Interviewer: The target is an F5/8 type C domain-containing protein from Methylomagnum ishizawai.

Target sequence: MTRHQARNLTTSIRKAIGALAVSTAAYSDVVDLGEKFSFTKLVAIKRGTASTSETLIIEVSHDNSAWVTAPNLAMTGLVSSPSSGDSMVVAGIPSARYARVKFTNGSGAAQTALVLELVALEG

Starting nanobody, numbered sequentially: EVQLVESGGGLVQAGGSLRLSCVASGITLGNNLLAWYRQPPGNERDWVATIILGRTFYADSVKGRFTVSRDNAKNTLYLQMNSLEPEDTATYYCWDHDNRIWGQGTLVTVSS

Here is the predicted structure of the unmutated complex.
């Protein structure tokens, strides 16, 4: 089998954060969106422990220095797997060069195996 | 051993329908980011659809005609393909993004 790089998922990053205390923020690595006319959505994904009052947002920047919140199109803080505490948010295409995930842990539980991922989708 | 196995491909007339299945063994699909890709003869592998948690996403060329879904009790990812066109002819692959594993592919041929 010839290995193909998946076309629209090639602009994705995954970062194993590991432990994160309650009420503390963690960030993914930065994705350089470059020419963004082929992407229509950004998806931030958190894998970890369910916690109360956690937030998951996508931040964007034109210069990789000043960051603002991208608009979200989907549920924030959704827990869809009781055993893992997974959640996701979706944003439309930002008018910006750079994107990252910001996760702020809630007060209910520390994270022990936190993973953050940002995926750019065509379509 | 860890694998994804696609099935349900075949020869179908334009306008027809097929349902593809991708059964996982050795891993649990769960809440993983799962996708369908297709490779037309002599071309690169193209994205078709993605499911992550409760959300689905589609390439423009298939939107309204294809539906991706999963059944976690059966550890299976599905692709329902309706209103098939000759341009949908391809080998279809399932992809588990979290485990970075491809299925072996199932051929779909749409005749006019």

Designer: All structures and binding effects here are predictions from scoring modelled interfaces, not measurements.

Interviewer: What do N32W and W95I do to the binder?

Designer: They are predicted to diminish binding sharply. N32 in CDR1 only grazes the target's R47, and W95 in CDR3 has no lasting contact. The model cannot place the mutant reliably, and the old contacts don't explain why.

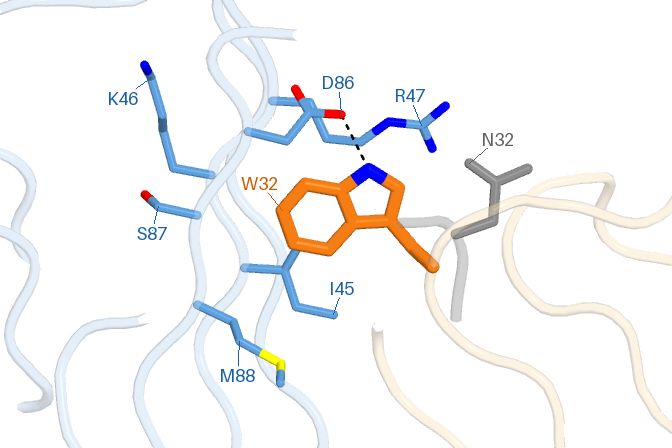
N32W near target R47, with the old side chain gray, the new one orange and target residues blue. Throughout, dashed lines are the polar contacts of just the one model drawn; the description keeps to bonds found in a majority of the models.

Interviewer: How about L53R with R55P, both in CDR2?

Designer: Predicted affinity falls steeply. L53 rests against the target's D86, S87 and M88, and R55 also leans on M88. The mutant has no dependable placement. Arginine may suit that methionine less than leucine does, or proline may distort the loop.

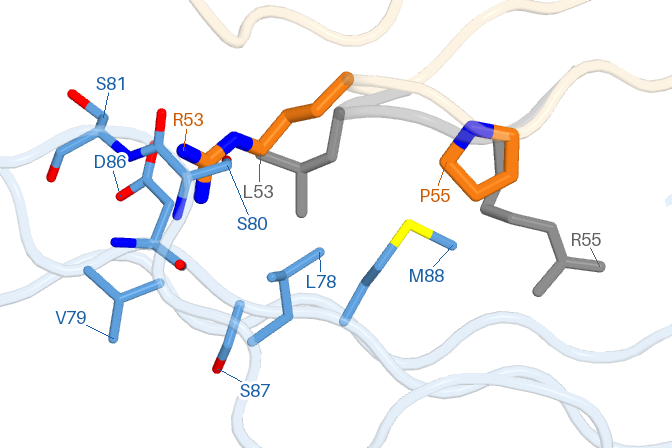
L53R and R55P, overlaid on the earlier pose, near target D86, S87 and M88.

Interviewer: And N31Y with L53F?

Designer: That mutant is far inferior by the score. N31 in CDR1 hydrogen-bonds to the target's S81 and, through a backbone contact, R47. With rings replacing both it and L53, no convincing complex emerges. Either ring could be too bulky.

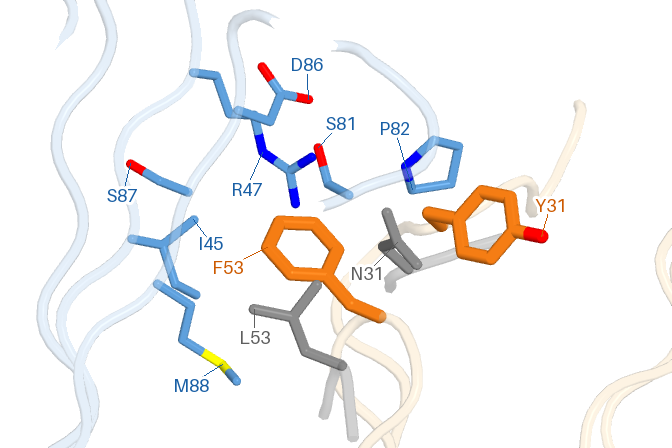
N31Y and L53F near target R47, S81 and M88.

Interviewer: What happens with N32D and T50L?

Designer: Predicted binding is greatly reduced. Aspartate might seem a good partner for the target's nearby R47, but the mutant's position is uncertain. N32 hardly meets the target and T50 in CDR2 makes no consistent contact, so the contacts leave this unexplained.

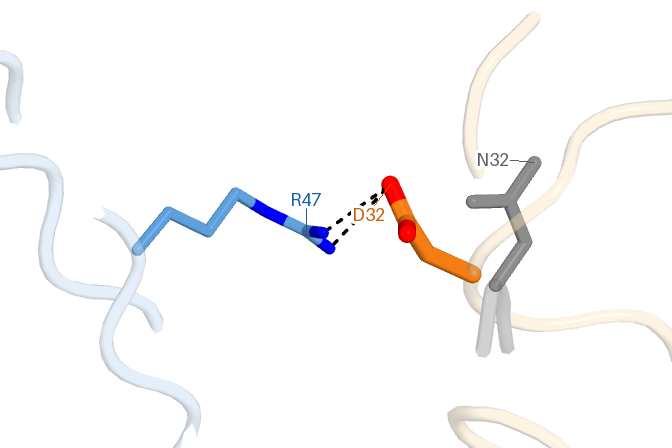
N32D beside target R47.

Interviewer: What about N31S with F57D?

Designer: It is less likely to bind, by the model. F57 in CDR2 covers the target's K41, V43, V90 and L121. In a shifted pose, D57 forms a salt bridge with K41 but leaves the rest. S31 hydrogen-bonds to target R47 and D86, losing S81. The binder's R55 and H97 reach target V90 and V119 respectively, yet the gains may not repay the lost hydrophobic cover.

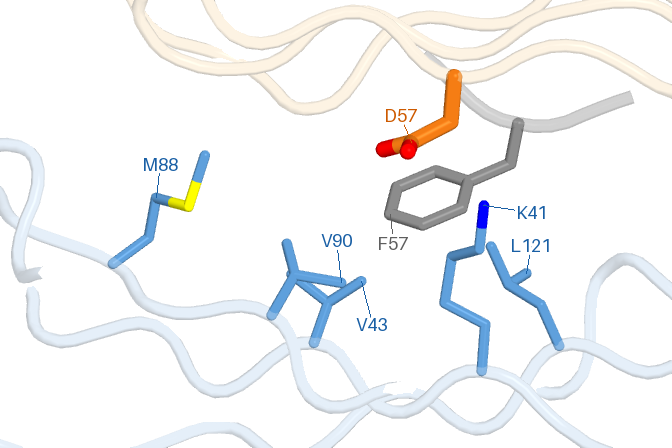
F57D with target K41, V43, V90 and L121.

Interviewer: How do L53S and D98K fare?

Designer: Predicted affinity falls a long way. D98 in CDR3 makes a salt bridge with the target's R47 and a backbone hydrogen bond with its R14. Lysine would bring positive charge toward those arginines, while serine offers target M88 less surface than leucine. Either might explain why the model finds no settled arrangement.

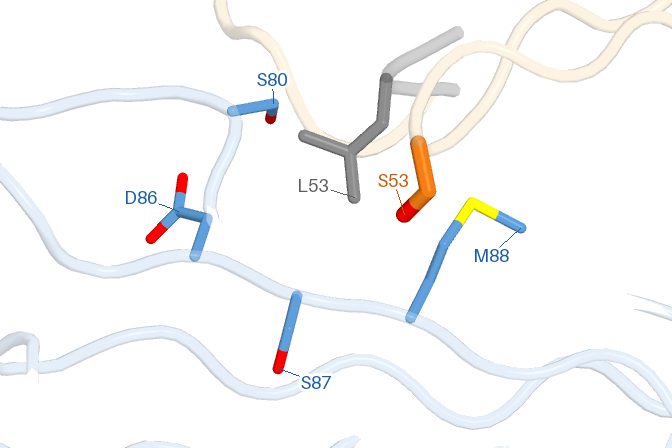
L53S, overlaid on the earlier pose, near target D86, S87 and M88.

Interviewer: And L53F paired with D98W?

Designer: These are predicted to diminish binding severely, leaving no trustworthy pose. Tryptophan cannot replace the salt bridge to target R47. But L53F also appeared in an earlier losing pair, so I can't single out D98W.

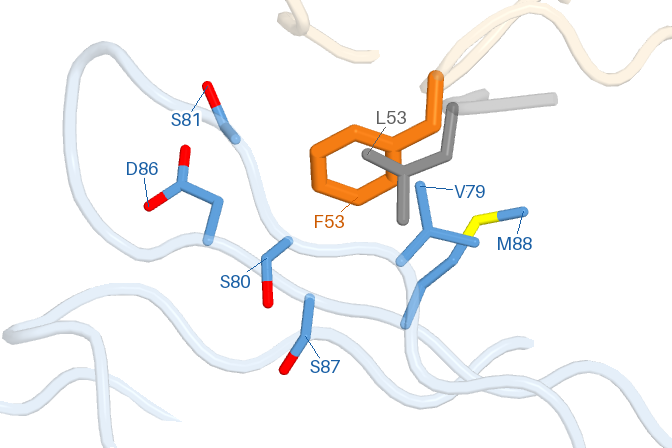
L53F near target S81, D86, S87 and M88.

Interviewer: What do I52V and L53T do?

Designer: The mutant is much less likely to bind, by the model. I52 in CDR2 nestles against the target's I45 and M88, beside L53. Both replacements are shorter, and threonine is more polar. The docking becomes uncertain, perhaps because the loop no longer fills that hydrophobic patch.

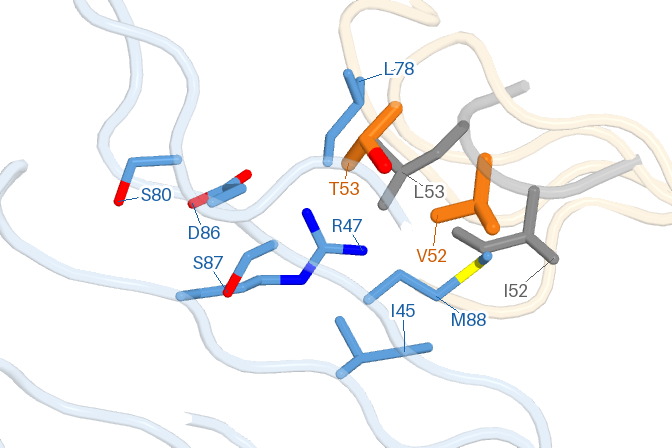
I52V and L53T near target I45, S87 and M88.

Interviewer: What about N32H with F57M?

Designer: Predicted binding is improved, and this becomes the incumbent. H32 skims the target's R47 just as asparagine did. M57 keeps target K41 and V43, giving up V90 and L121 in this model. The pose shifts: the binder's L33 meets target I45, while its A59 touches target G123 and its D60 bonds to G123 backbone to backbone. Flexible, nonpolar methionine may allow that reseating, though neither mutation is tested alone.

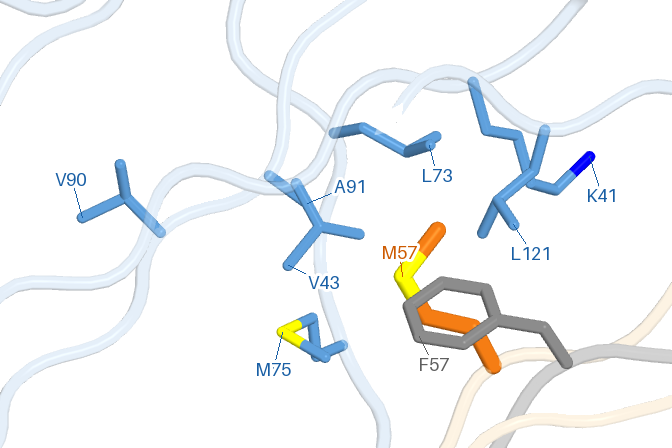
F57M with target K41, V43, V90 and L121.

Interviewer: With those carried forward, how do L33I and L53A compare?

Designer: They are inferior to the incumbent by the score. L33 in CDR1 sits on the target's I45, and L53 on its S87 and M88. The mutant docks differently, with I33 against target K41, M75 and V90, and A53 only brushing V119 and L121. The leucines may help hold the incumbent's orientation.

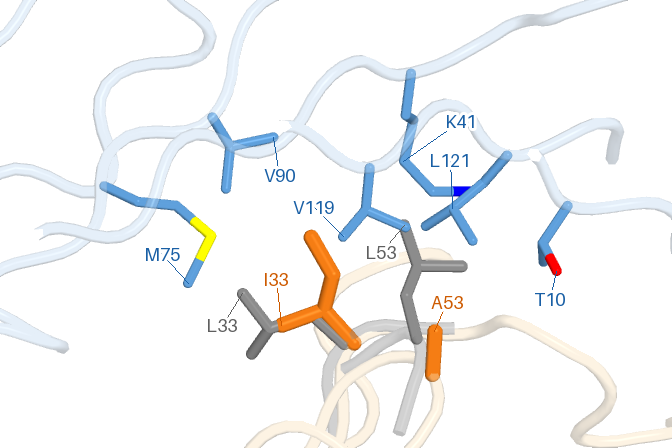
L33I and L53A, with the old binder overlaid on the new pose, near target K41, M75, V90, V119 and L121.

Interviewer: And L33P with G54N?

Designer: Predicted affinity falls markedly, and no clear pose remains. Proline could lose L33's contact with target I45 or strain CDR1. G54 has no regular target contact, though glycine may permit a CDR2 turn that asparagine disturbs.

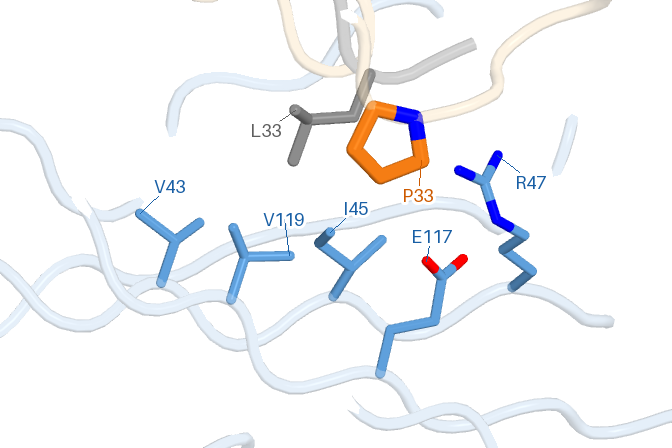
L33P near target V43, I45 and V119.

Interviewer: What comes of N31H and L33K?

Designer: Predicted binding is heavily reduced. N31 has a backbone hydrogen bond with the target's R47, and L33 lies against its I45. The model can't seat the mutant with confidence. Lysine would put a charge on a hydrophobic spot, although histidine may contribute too.

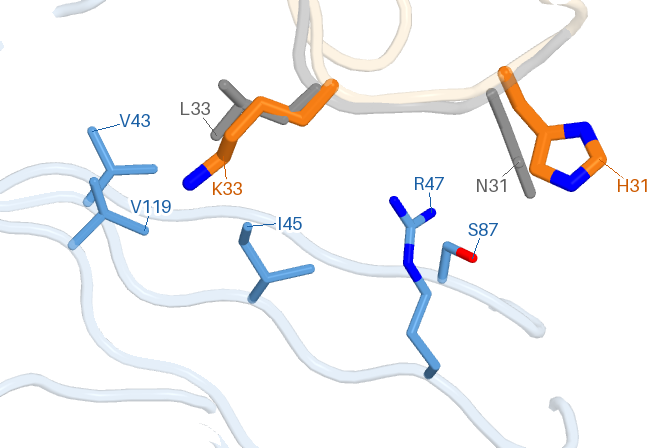
N31H and L33K, overlaid on the earlier pose, near target I45 and R47.

Interviewer: How about I52R and R55L?

Designer: By the score, that pair is far inferior. In the incumbent, I52 contacts the target's I45, while R55 just reaches its T76 and G77. The mutant's placement is unresolved. A long, charged arginine plausibly fits poorly beside target I45 and R47, but R55L isn't cleared.

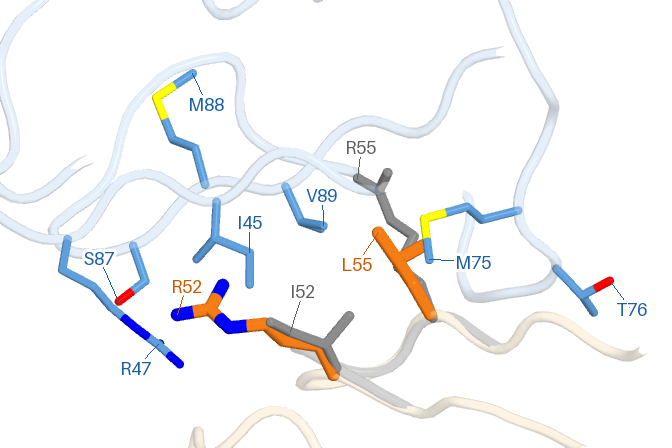
I52R and R55L, overlaid on the earlier pose, near target I45, R47 and T76.

Interviewer: What do T56N and H97N do?

Designer: They are predicted to boost binding, giving a new incumbent. Position 56 in CDR2 has no stable target contact before or after. H97 in CDR3 hydrogen-bonds to the target's E117 and presses against E117 and V119. N97 gives up that packing, keeps the bond and adds a backbone hydrogen bond with target R14. The smaller amide may fit this polar spot better, but T56N could help indirectly.

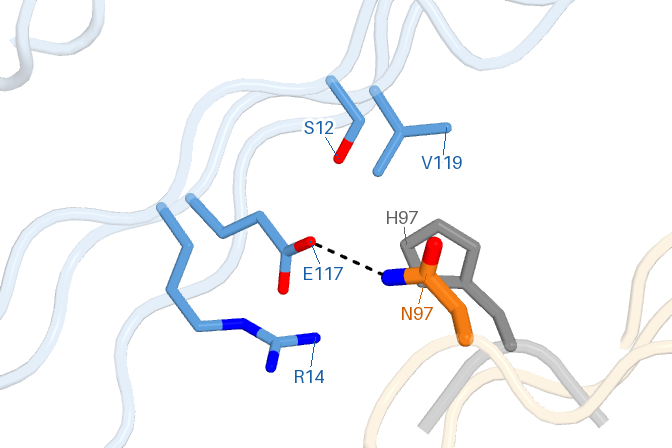
H97N with target R14, E117 and V119.

Interviewer: Keeping those, what about L33Y and R55K?

Designer: That mutant is far less likely to bind, by the model, and has no reliable pose. In this incumbent, R55 hydrogen-bonds to the backbone of target M75 and lies along T76 and M88. Lysine keeps the charge but may miss that bond, and tyrosine may crowd target I45, where L33 sits.

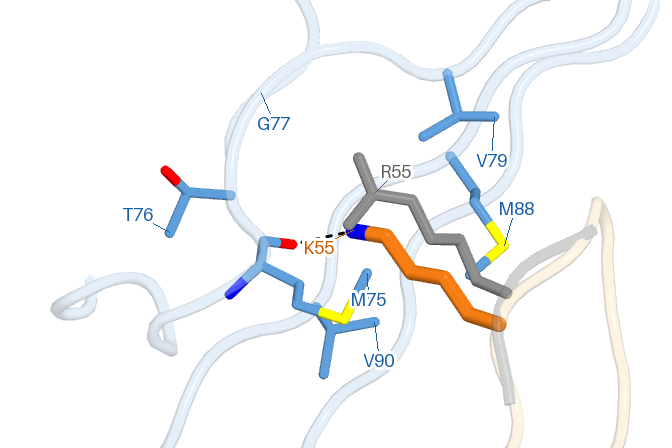
R55K near target M75, T76 and M88.

Interviewer: And N31R with N97W?

Designer: Predicted affinity falls drastically. N31 hydrogen-bonds with the target's R47 and D86, and N97 with its R14 and E117. Both replacements are much larger, and arginine brings a like charge toward R47. They may disrupt those bonds, though the complex is too uncertain to tell.

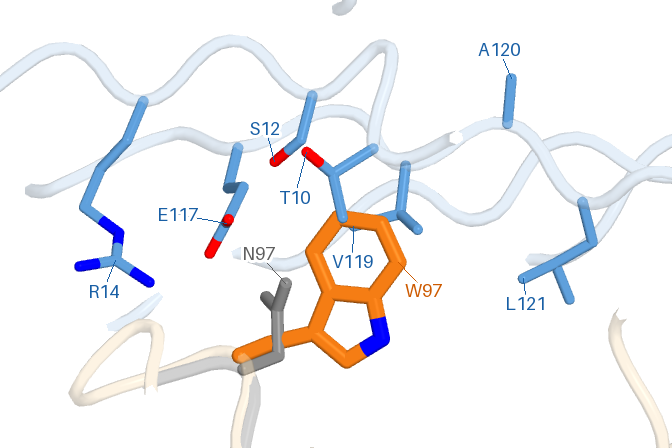
N97W, overlaid on the earlier pose, near target R14, E117 and V119.

Interviewer: Which design comes out best overall?

Designer: The one carrying N32H, T56N, F57M and H97N. Its predicted binding is greatly improved over the start, with moderate confidence in the interface.

Final sequence: EVQLVESGGGLVQAGGSLRLSCVASGITLGNHLLAWYRQPPGNERDWVATIILGRNMYADSVKGRFTVSRDNAKNTLYLQMNSLEPEDTATYYCWDNDNRIWGQGTLVTVSS

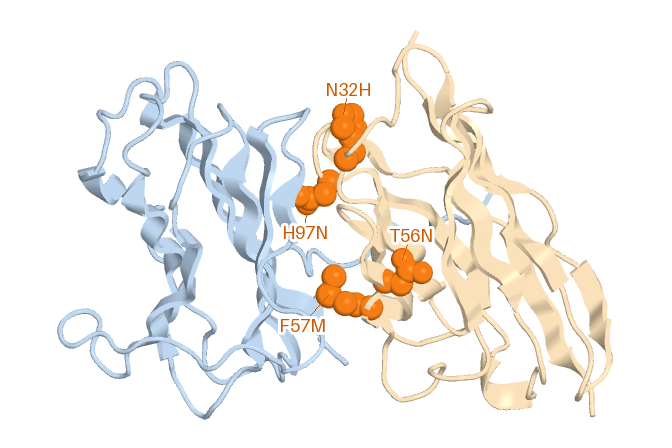
The final complex, with the target pale blue, the binder pale orange and side chains that differ from the start as orange spheres.

Interviewer: What does this target want from a binder?

Designer: The predictions favor medium-sized nonpolar side chains over its strands: the binder's L33 on target I45, I52 and L53 around M88, and M57 on K41, V43 and V90. The binder's R55 adds a bond to the backbone of target M75.

They also favor compact polar residues alongside: the binder's N31 for target R47 and D86, N97 for R14 and E117, and negatively charged D98 for R47. The framework contributes too, with its E44 pairing with target R7, its W47 against target L121 through G123, and its D60 bonding to G123.

They argue against charge on the hydrophobic patch, bulky residues at binder positions 31 and 97, losing the acid at 98, and replacing L33, I52, L53 or R55. Since every mutation came paired with another, these preferences remain inferences.